# Recognizing an acidic helix and strand: a nanobody against acetolactate synthase small subunit

A protein surface that mixes carboxylates, hydrophobic side chains and exposed backbone poses a difficult chemical problem. A binder must cover the nonpolar parts while compensating each polar group for the water it displaces. The surface here belongs to the small subunit of acetolactate synthase from Bacillota, and the binder is a 117-residue nanobody.

Target sequence: MEKGRSLFRELLLVKVACDKTNRAAIREIVDIYRGKIISLSKTCMIVELTGASEKIDGFLDMLSCYDVLEVCRTGVTGISRDANTEVEDEE

Starting nanobody: QVQLQESGGGLVQPGGSLRLSCAASGFTFSILFERWYRQAPGEEREFVAFIRIRSGKTNYADSVKGRFTISRDNGKNTLYLQMNSLKPEDTAVYFCVANAQGSPASWGQGTQVTVSS

Modelled complex:
């Protein structure tokens, strides 16, 4: 499946330690990448993110200085593009 | 499971250099990224450096940028931290950390680095 003729997406689940000193900063990164906080406690946050592998990689790079407790990535799934796209792709 | 073993710590004078190693064993093919952390007595542990295994992309804490270099020999599954221009403030136990797919982070036992005249 050629990259230019297909759309590829991947799901990430990541658990990150947090506290009152860094929770807002982590949330800002999540919001910038348009992720979802699917679980939140006083001590950790679980984030769901979908997108191209490059988006997933960039998100994890932004989390590099935080205490990432667990990571699970599905790997990519792909579907062929239509030749006449009416709406621009979403990242 | 991934097991991590640090080595290379020791006593060094200010301005000196030291290279830490972290050998990974077990299901190492699943490691996505690795980091170095450090913890000084009475303090919380702090991030030092990060490397993403596939691309080699790195990131550093501001306090060590330009002085420390993280690298990895993927053939040996060994993580390194080259520490140059060491300061007394760098004194800490240094830990390597591996994040493997679908598993909690694995931590080494730590290696002591002491910078004193």
């Amino acid at each position: 499946m050629e990259k230019g003729r297909s759309l590829f997406r991947e799901l990430l689940l990541v658990k990150v330690a947090c506290d009152k000193t860094n929770r807002a900063a982590i949330r800002e990164i999540v919001d910038i990448y348009r992720g979802k906080i699917i679980s939140l406690s006083k001590t950790c946050m679980i984030v769901e993110l979908t997108g191209a592998s490059e988006k997933i990689d960039g998100f994890l790079d932004m989390l590099s200085c935080y205490d990432v407790l667990e990571v699970c990535r599905t790997g990519v799934t792909g579907i062929s593009r239509d030749a006449n796209t009416e709406v621009e792709d979403e990242e | 499971q991934v097991q991590l073993q640090e080595s290379g710590g020791g006593l060094v004078q200010p301005g000196g250099s030291l290279r830490l190693s972290c050998a990974a064993s077990g299901f190492t093919f699943s490691i996505l990224f690795e980091r170095w952390y450090r913890q000084a007595p009475g303090e919380e542990r702090e991030f030092v450096a990060f490397i993403r295994i596939r691309s080699g992309k790195t990131n550093y804490a501001d306090s060590v940028k330009g002085r420390f270099t993280i690298s990895r020999d993927n053939g040996k599954n060994t993580l390194y931290l080259q520490m140059n221009s060491l300061k007394p403030e760098d004194t800490a136990v240094y830990f390597c950390v591996a994040n493997a797919q679908g598993s909690p982070a694995s931590w080494g036992q730590g290696t002591q680095v002491t910078v004193s005249s």

On the target, a helix bearing E54, D57, L60, D61 and S64 leads through a loop, C65 to V68, into a strand, L69 to R73. Residues are numbered sequentially along each chain, without an antibody numbering scheme.

All structures and binding effects are computed with a model, not measured. Each mutant is made from the best design so far and compared with it. Mutations always refer to the nanobody.

## 1. R35T+Q101D

R35 in CDR1 hydrogen-bonds to the backbone of target Y66 and V68. Q101 in CDR3 lies against target C72 and R73 and bonds to the R73 backbone. The double mutant scores far below the starting design and is dropped. The model cannot place it reliably, so its contacts are unknown. Threonine is probably too short to replace arginine's bonds, but either mutation could be responsible.

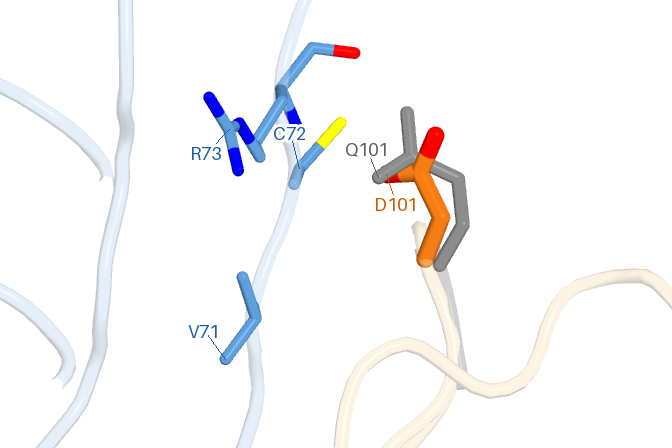
Q101D, laid onto the earlier design's pose near target V71, C72 and R73, with the old side chain gray, the new one orange and target residues blue. Here and below, any dashes link polar atoms that lie close in one sampled model; the text goes by what most predictions agree on, which may be fewer bonds.

## 2. S103K

S103 in CDR3 only grazes target L69, E70 and V71. With lysine here, predicted binding is essentially unchanged, and serine stays. The new amine forms no salt bridge with E70, so a nearby opposite charge is evidently not enough.

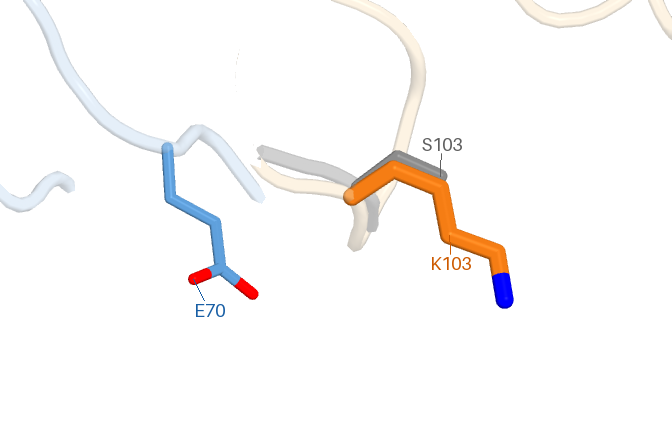
S103K beside target E70.

## 3. S55D+G102S

S55 in CDR2 has no lasting target contact, while G102 in CDR3 makes a backbone-to-backbone hydrogen bond with target V71. This mutant is predicted to bind better, and both mutations are carried forward. D55 remains out of contact and S102 keeps the same bond, so the contacts do not explain the gain. Replacing glycine may stiffen the loop, but neither mutation is tested alone.

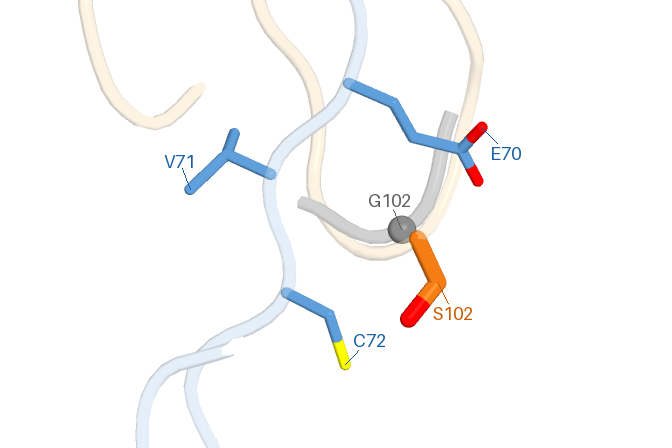
G102S near target E70, V71 and C72.

## 4. N59E+N99Y

N59 in CDR2 hydrogen-bonds to target S64, and N99 in CDR3 to the backbone of target V68. The predicted effect is strongly negative, so both asparagines remain. E59 puts a negative charge near target D61. Y99 keeps the V68 bond and adds packing, but binder F33 loses contact with V68, and binder R35 trades its V68 bond for one to the target L63 backbone. Repulsion and crowding may both contribute.

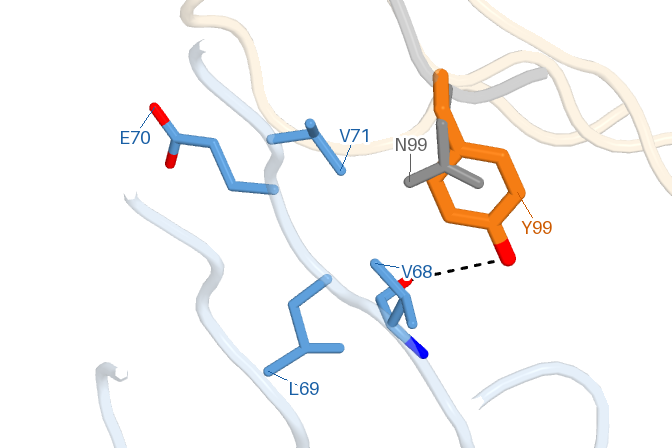
N99Y near target V68, L69, E70 and V71.

## 5. N99L

Leucine replaces the amide that bonds to the target V68 backbone with a hydrocarbon of similar size. The mutant is far inferior by the score and is discarded. L99 rests against target V68, L69 and E70, but cannot make the hydrogen bond, and binder R35 loses its own bond to V68. The added packing probably cannot pay for leaving backbone groups without partners.

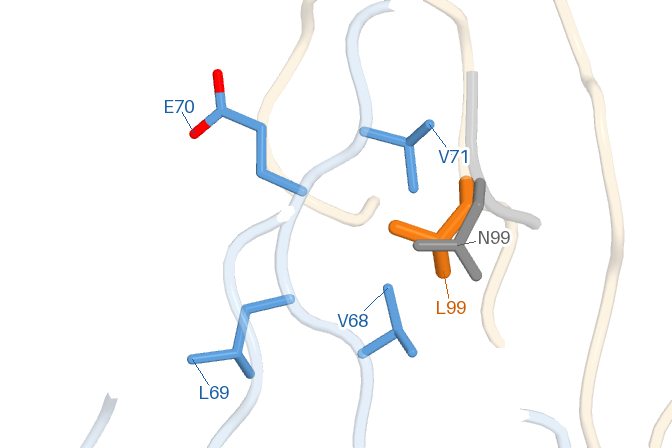
N99L alongside target V68 through V71.

## 6. N99R

Arginine offers hydrogen-bond donors on a long, charged side chain in place of the asparagine that meets target V68. It underperforms badly in silico, and N99 stays. No dependable bound structure emerges. Together with the tyrosine and leucine mutants, this suggests that the position needs a side chain that is both compact and polar.

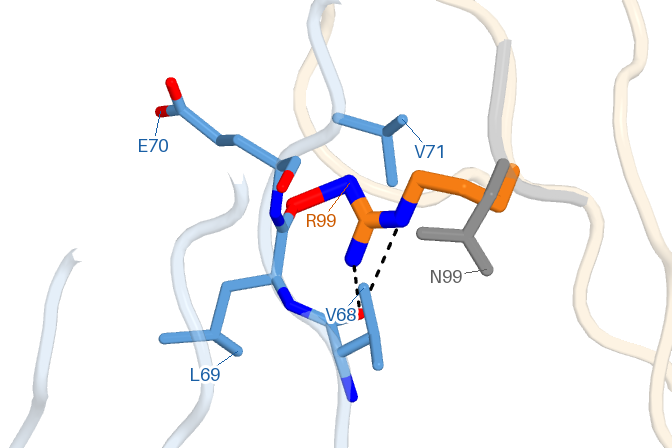
N99R with target V68 through V71.

## 7. S102T

S102 pairs through its backbone with target V71, and threonine adds a methyl group. The mutant is predicted to bind worse and is set aside. T102 keeps the backbone bond and touches target C72, while binder F33 shifts from target V71 to L60 and binder N99 gains packing on V68. Branching so close to the backbone may disturb the local fit, although the contacts give no clear cause.

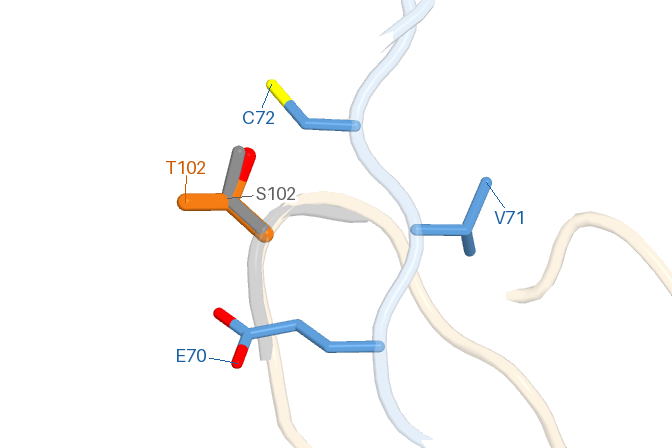
S102T near target E70, V71 and C72.

## 8. R52L

R52 in CDR2 lies against target D57 and forms a salt bridge with target D61. The leucine mutant outperforms the best design so far in silico and takes its place. L52 contacts target D57 and L60, with binder F33 also reaching L60 and binder F50 reaching D61. Binder K57 loses its D61 salt bridge too, but binder R54 gains one with target E54. Covering the helix's hydrophobic patch plausibly outweighs exposed ion pairs, for which water competes.

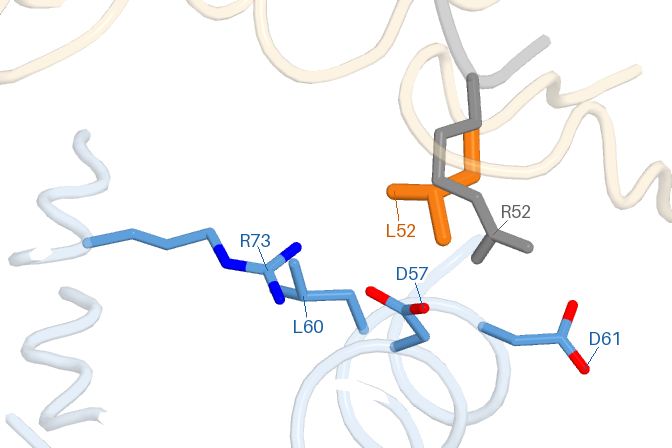
R52L among target D57, L60, D61 and R73.

## 9. T58R

T58 in CDR2 makes only marginal contact with target D61. Arginine scores about level with it and is not adopted. R58 finds no steady partner, probably because it faces solvent. Binder K57 regains its salt bridge with D61 without predicted benefit, suggesting that this pair contributes little.

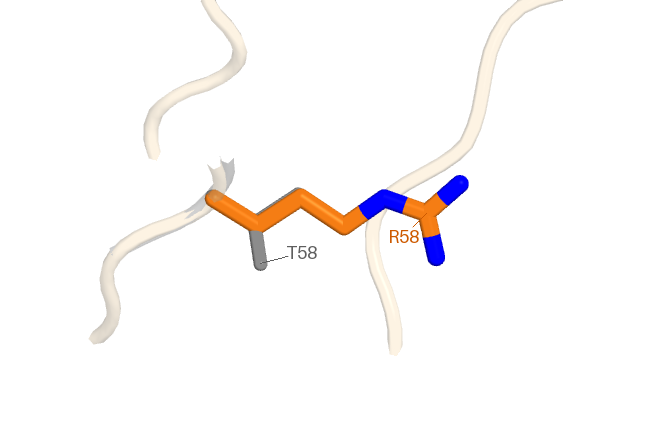
T58R, with no target residue close enough to be drawn.

## 10. Q101N

Q101 lies against target C72 and R73 and bonds to the R73 backbone. Asparagine keeps the amide on a shorter stalk. The predicted effect is positive, and N101 is retained. It preserves both the bond and the packing at R73 while giving up C72. Elsewhere, binder F50 gains contact with target L60, and binder P104 with target E70. The shorter side chain may let the nanobody settle closer.

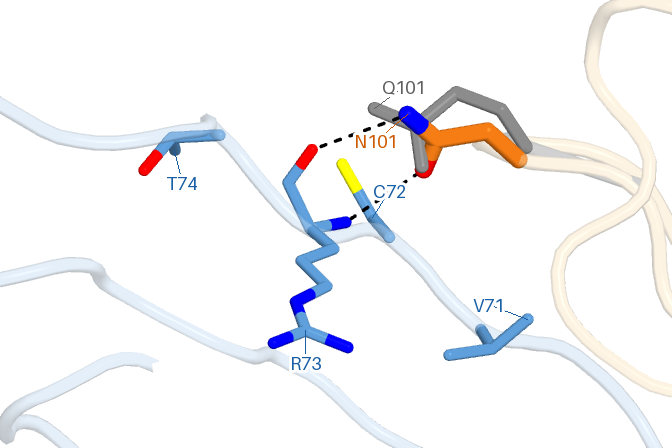
Q101N near target V71, C72, R73 and T74.

## 11. K57Y+A105R

Binder K57 rests against target D61, and A105 in CDR3 pairs backbone to backbone with target L69. The mutant scores much like the best design so far, and neither mutation is kept. Y57 still rests on D61. R105 preserves the pairing and adds a salt bridge to target D67, a bond to the V68 backbone and packing on L69.

However, binder R35 and Y37 lose their bonds to target V68 and Y66 respectively, binder F33 leaves L60, and binder D55 nears the like-charged D61. Gains and losses appear to cancel.

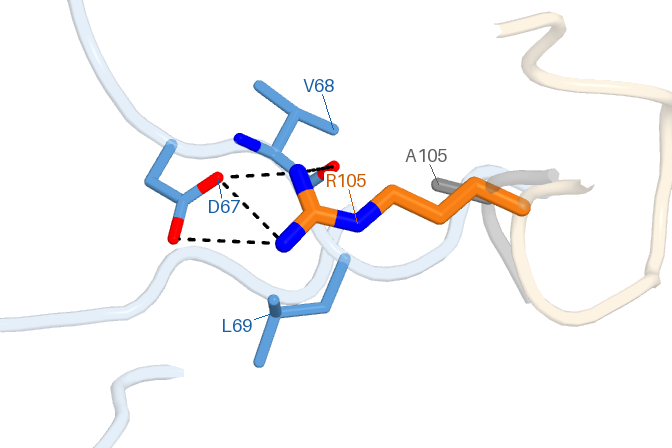
A105R beside target D67, V68 and L69.

## 12. S102W

Tryptophan puts a large ring on the residue whose backbone pairs with target V71. The predicted effect is negligible, so serine remains. W102 keeps the pairing and touches target C72, while binder F50 loses target L60 and binder N59 loses a bond to target D61. Bulk alone is therefore unlikely to explain the threonine result.

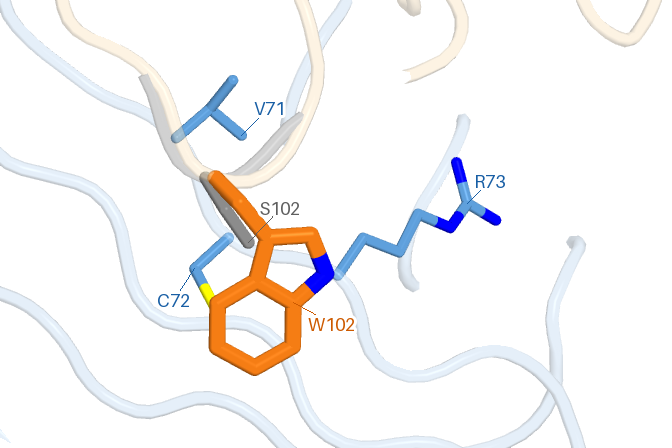
S102W near target V71, C72 and R73.

## 13. R54H

Binder R54 in CDR2 forms salt bridges with target E54 and D57 and lies against D57, despite the nearby positive charge of target R73. Histidine scores below arginine and is rejected. H54 manages only a hydrogen bond to D57, and the F50 contact with target L60 and the N59 bond to target D61 disappear. Shorter and mostly neutral, histidine probably cannot span the acidic pair.

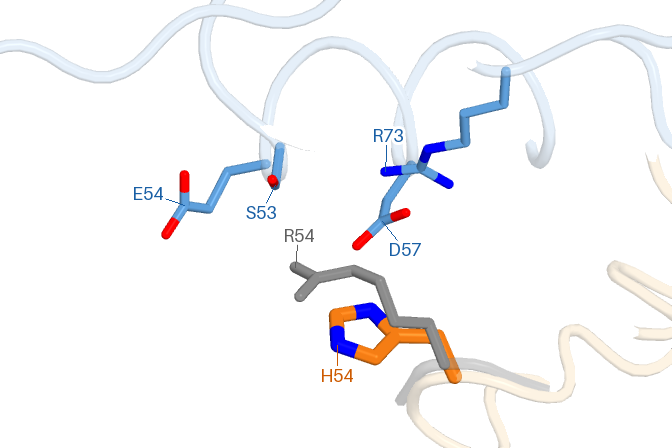
R54H facing target S53, E54, D57 and R73.

## 14. S103R

Arginine extends the side chain at S103, which brushes target L69 through V71. The mutant is predicted to bind about equally well and is not carried forward. Like lysine, R103 stays at the fringe without pairing with target E70.

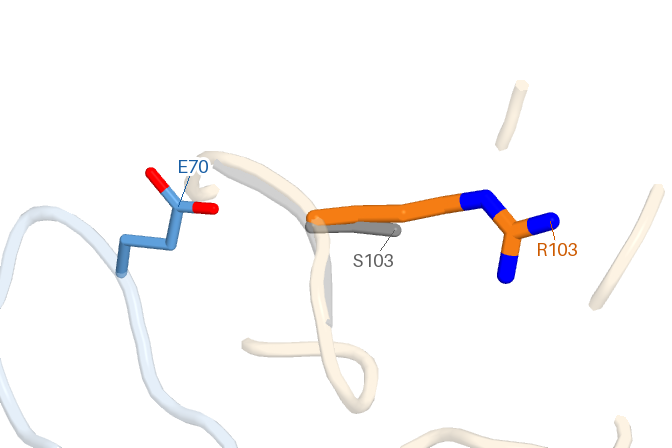
S103R beside target E70.

## 15. R54G+S103R

This mutant removes the side chain that bridges target E54 and D57 and places arginine at the lightly touching S103. It is inferior by the score, and both mutations are dropped. G54 has no stable contact, and R103 remains peripheral. Binder L32 gains target R73, while binder F50 loses target L60. Since S103R alone is neutral, the lost R54 salt bridges are the likely cause, and positive charge at 103 does not compensate.

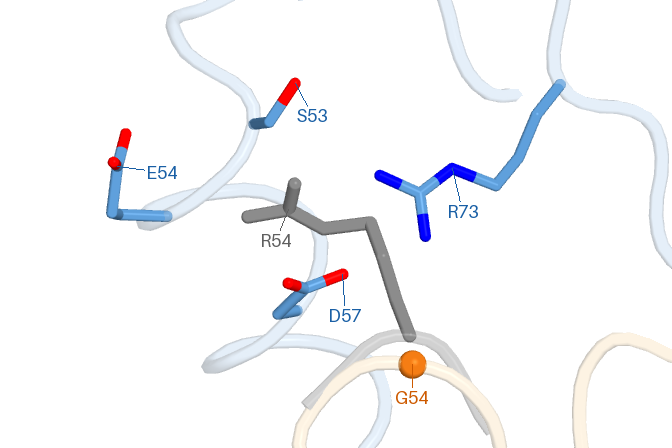
R54G facing target S53, E54, D57 and R73.

## 16. S103I

Isoleucine brings a branched hydrocarbon to where S103 skims target L69 through V71. Predicted binding hardly moves, and serine is kept. I103 makes the same faint contact, apparently finding no pocket to fill.

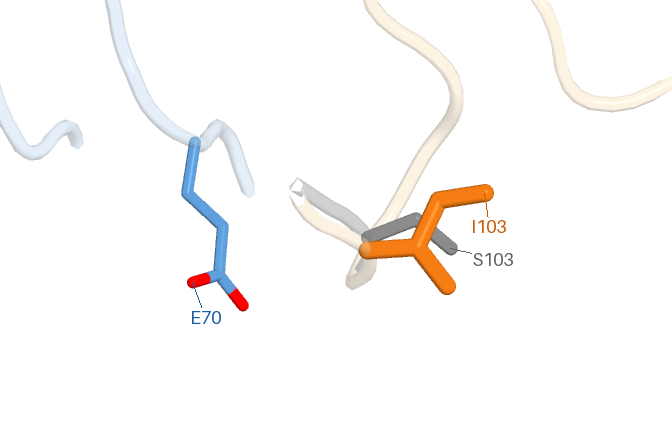
S103I beside target E70.

## 17. S102N

An amide replaces the hydroxyl of S102, the backbone partner of target V71. The two designs score alike, so S102 stays. N102 holds the bond and touches target C72. Threonine and tryptophan also reach C72 without predicted gain, suggesting that this position works mainly through its backbone.

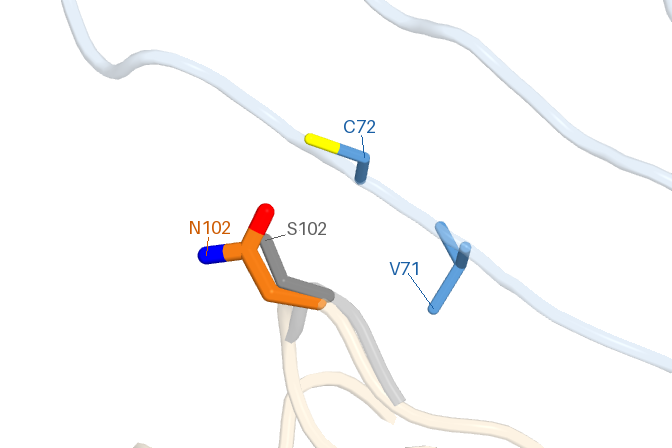
S102N near target V71 and C72.

## 18. S103L

Leucine offers another hydrophobic shape at S103, on the margin of target L69 through V71. Its predicted effect is neutral, and it is not retained. L103 remains barely in contact, and neighboring binder P104 loses its packing on target E70. Neither positive charge nor hydrophobicity seems to matter here.

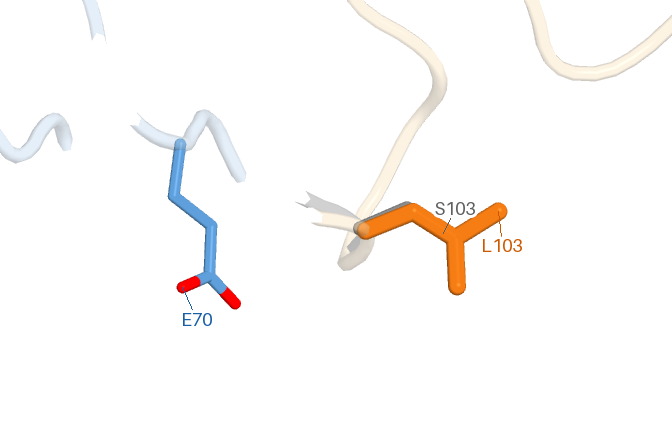
S103L beside target E70.

## 19. L32W+L52I

L32 in CDR1 lies against target V71, and L52 against target D57. The double mutant underperforms in silico, so both leucines remain. W32 contacts target R73 instead of V71, and binder N101 shifts its packing from R73 to C72. I52 still touches D57, but binder R54 loses its packing there and its salt bridge to target E54. Either change of shape could disturb this end of the interface.

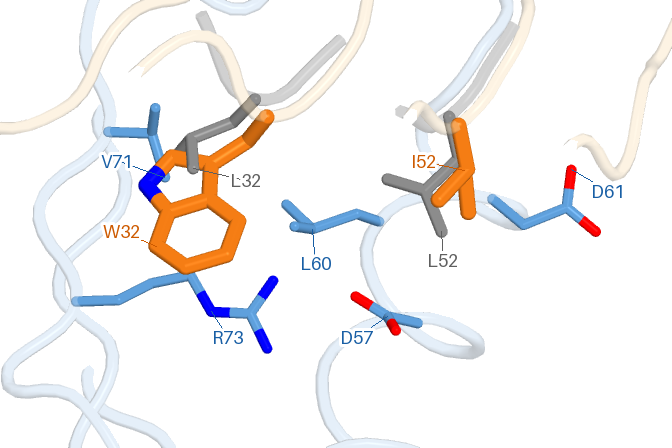
L52I and L32W near target D57, L60, D61, V71 and R73.

## What the target asks of a binder

The best design overall carries R52L+S55D+Q101N+G102S. It is predicted to bind far better than the starting nanobody, with moderate confidence in the modelled interface.

Final sequence: QVQLQESGGGLVQPGGSLRLSCAASGFTFSILFERWYRQAPGEEREFVAFILIRDGKTNYADSVKGRFTISRDNGKNTLYLQMNSLKPEDTAVYFCVANANSSPASWGQGTQVTVSS

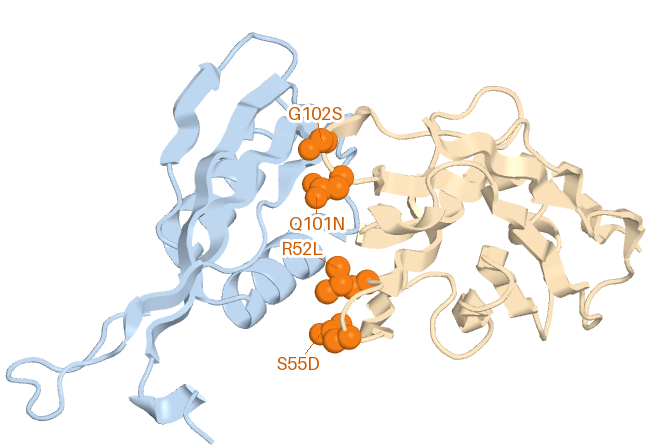
The final complex, with the target pale blue, the binder pale orange and side chains that differ from the start as orange spheres.

Along the target's loop and strand, the predictions favor satisfying the backbone. Binder R35 and Y37 bond to Y66, R35 and N99 to V68, and N101 to R73, while the main chains of A105 and S102 pair with L69 and V71. Compact amides suit positions 99 and 101. Serine suffices at 102, and binder R45 supplies a salt bridge to target D67.

Over the helix and adjoining hydrophobic surface, the predictions favor nonpolar cover from binder L32, F33, F47, F50 and L52, with charge placed selectively. Arginine suits binder position 54, where it reaches target E54 and D57, whereas leucine scores above arginine at 52. Binder N59 offers neutral hydrogen bonds to target D61 and S64.

The predictions discourage large or nonpolar residues at 99, threonine at 102 and shortening R54. Shortening R35, an acid at 59 and tryptophan at 32 are also suspect, though each is tested only alongside another mutation. The substitutions tried at 58 and 103 bring no predicted gain, and new contacts elsewhere appear to offer little when they displace existing bonds to the target's backbone.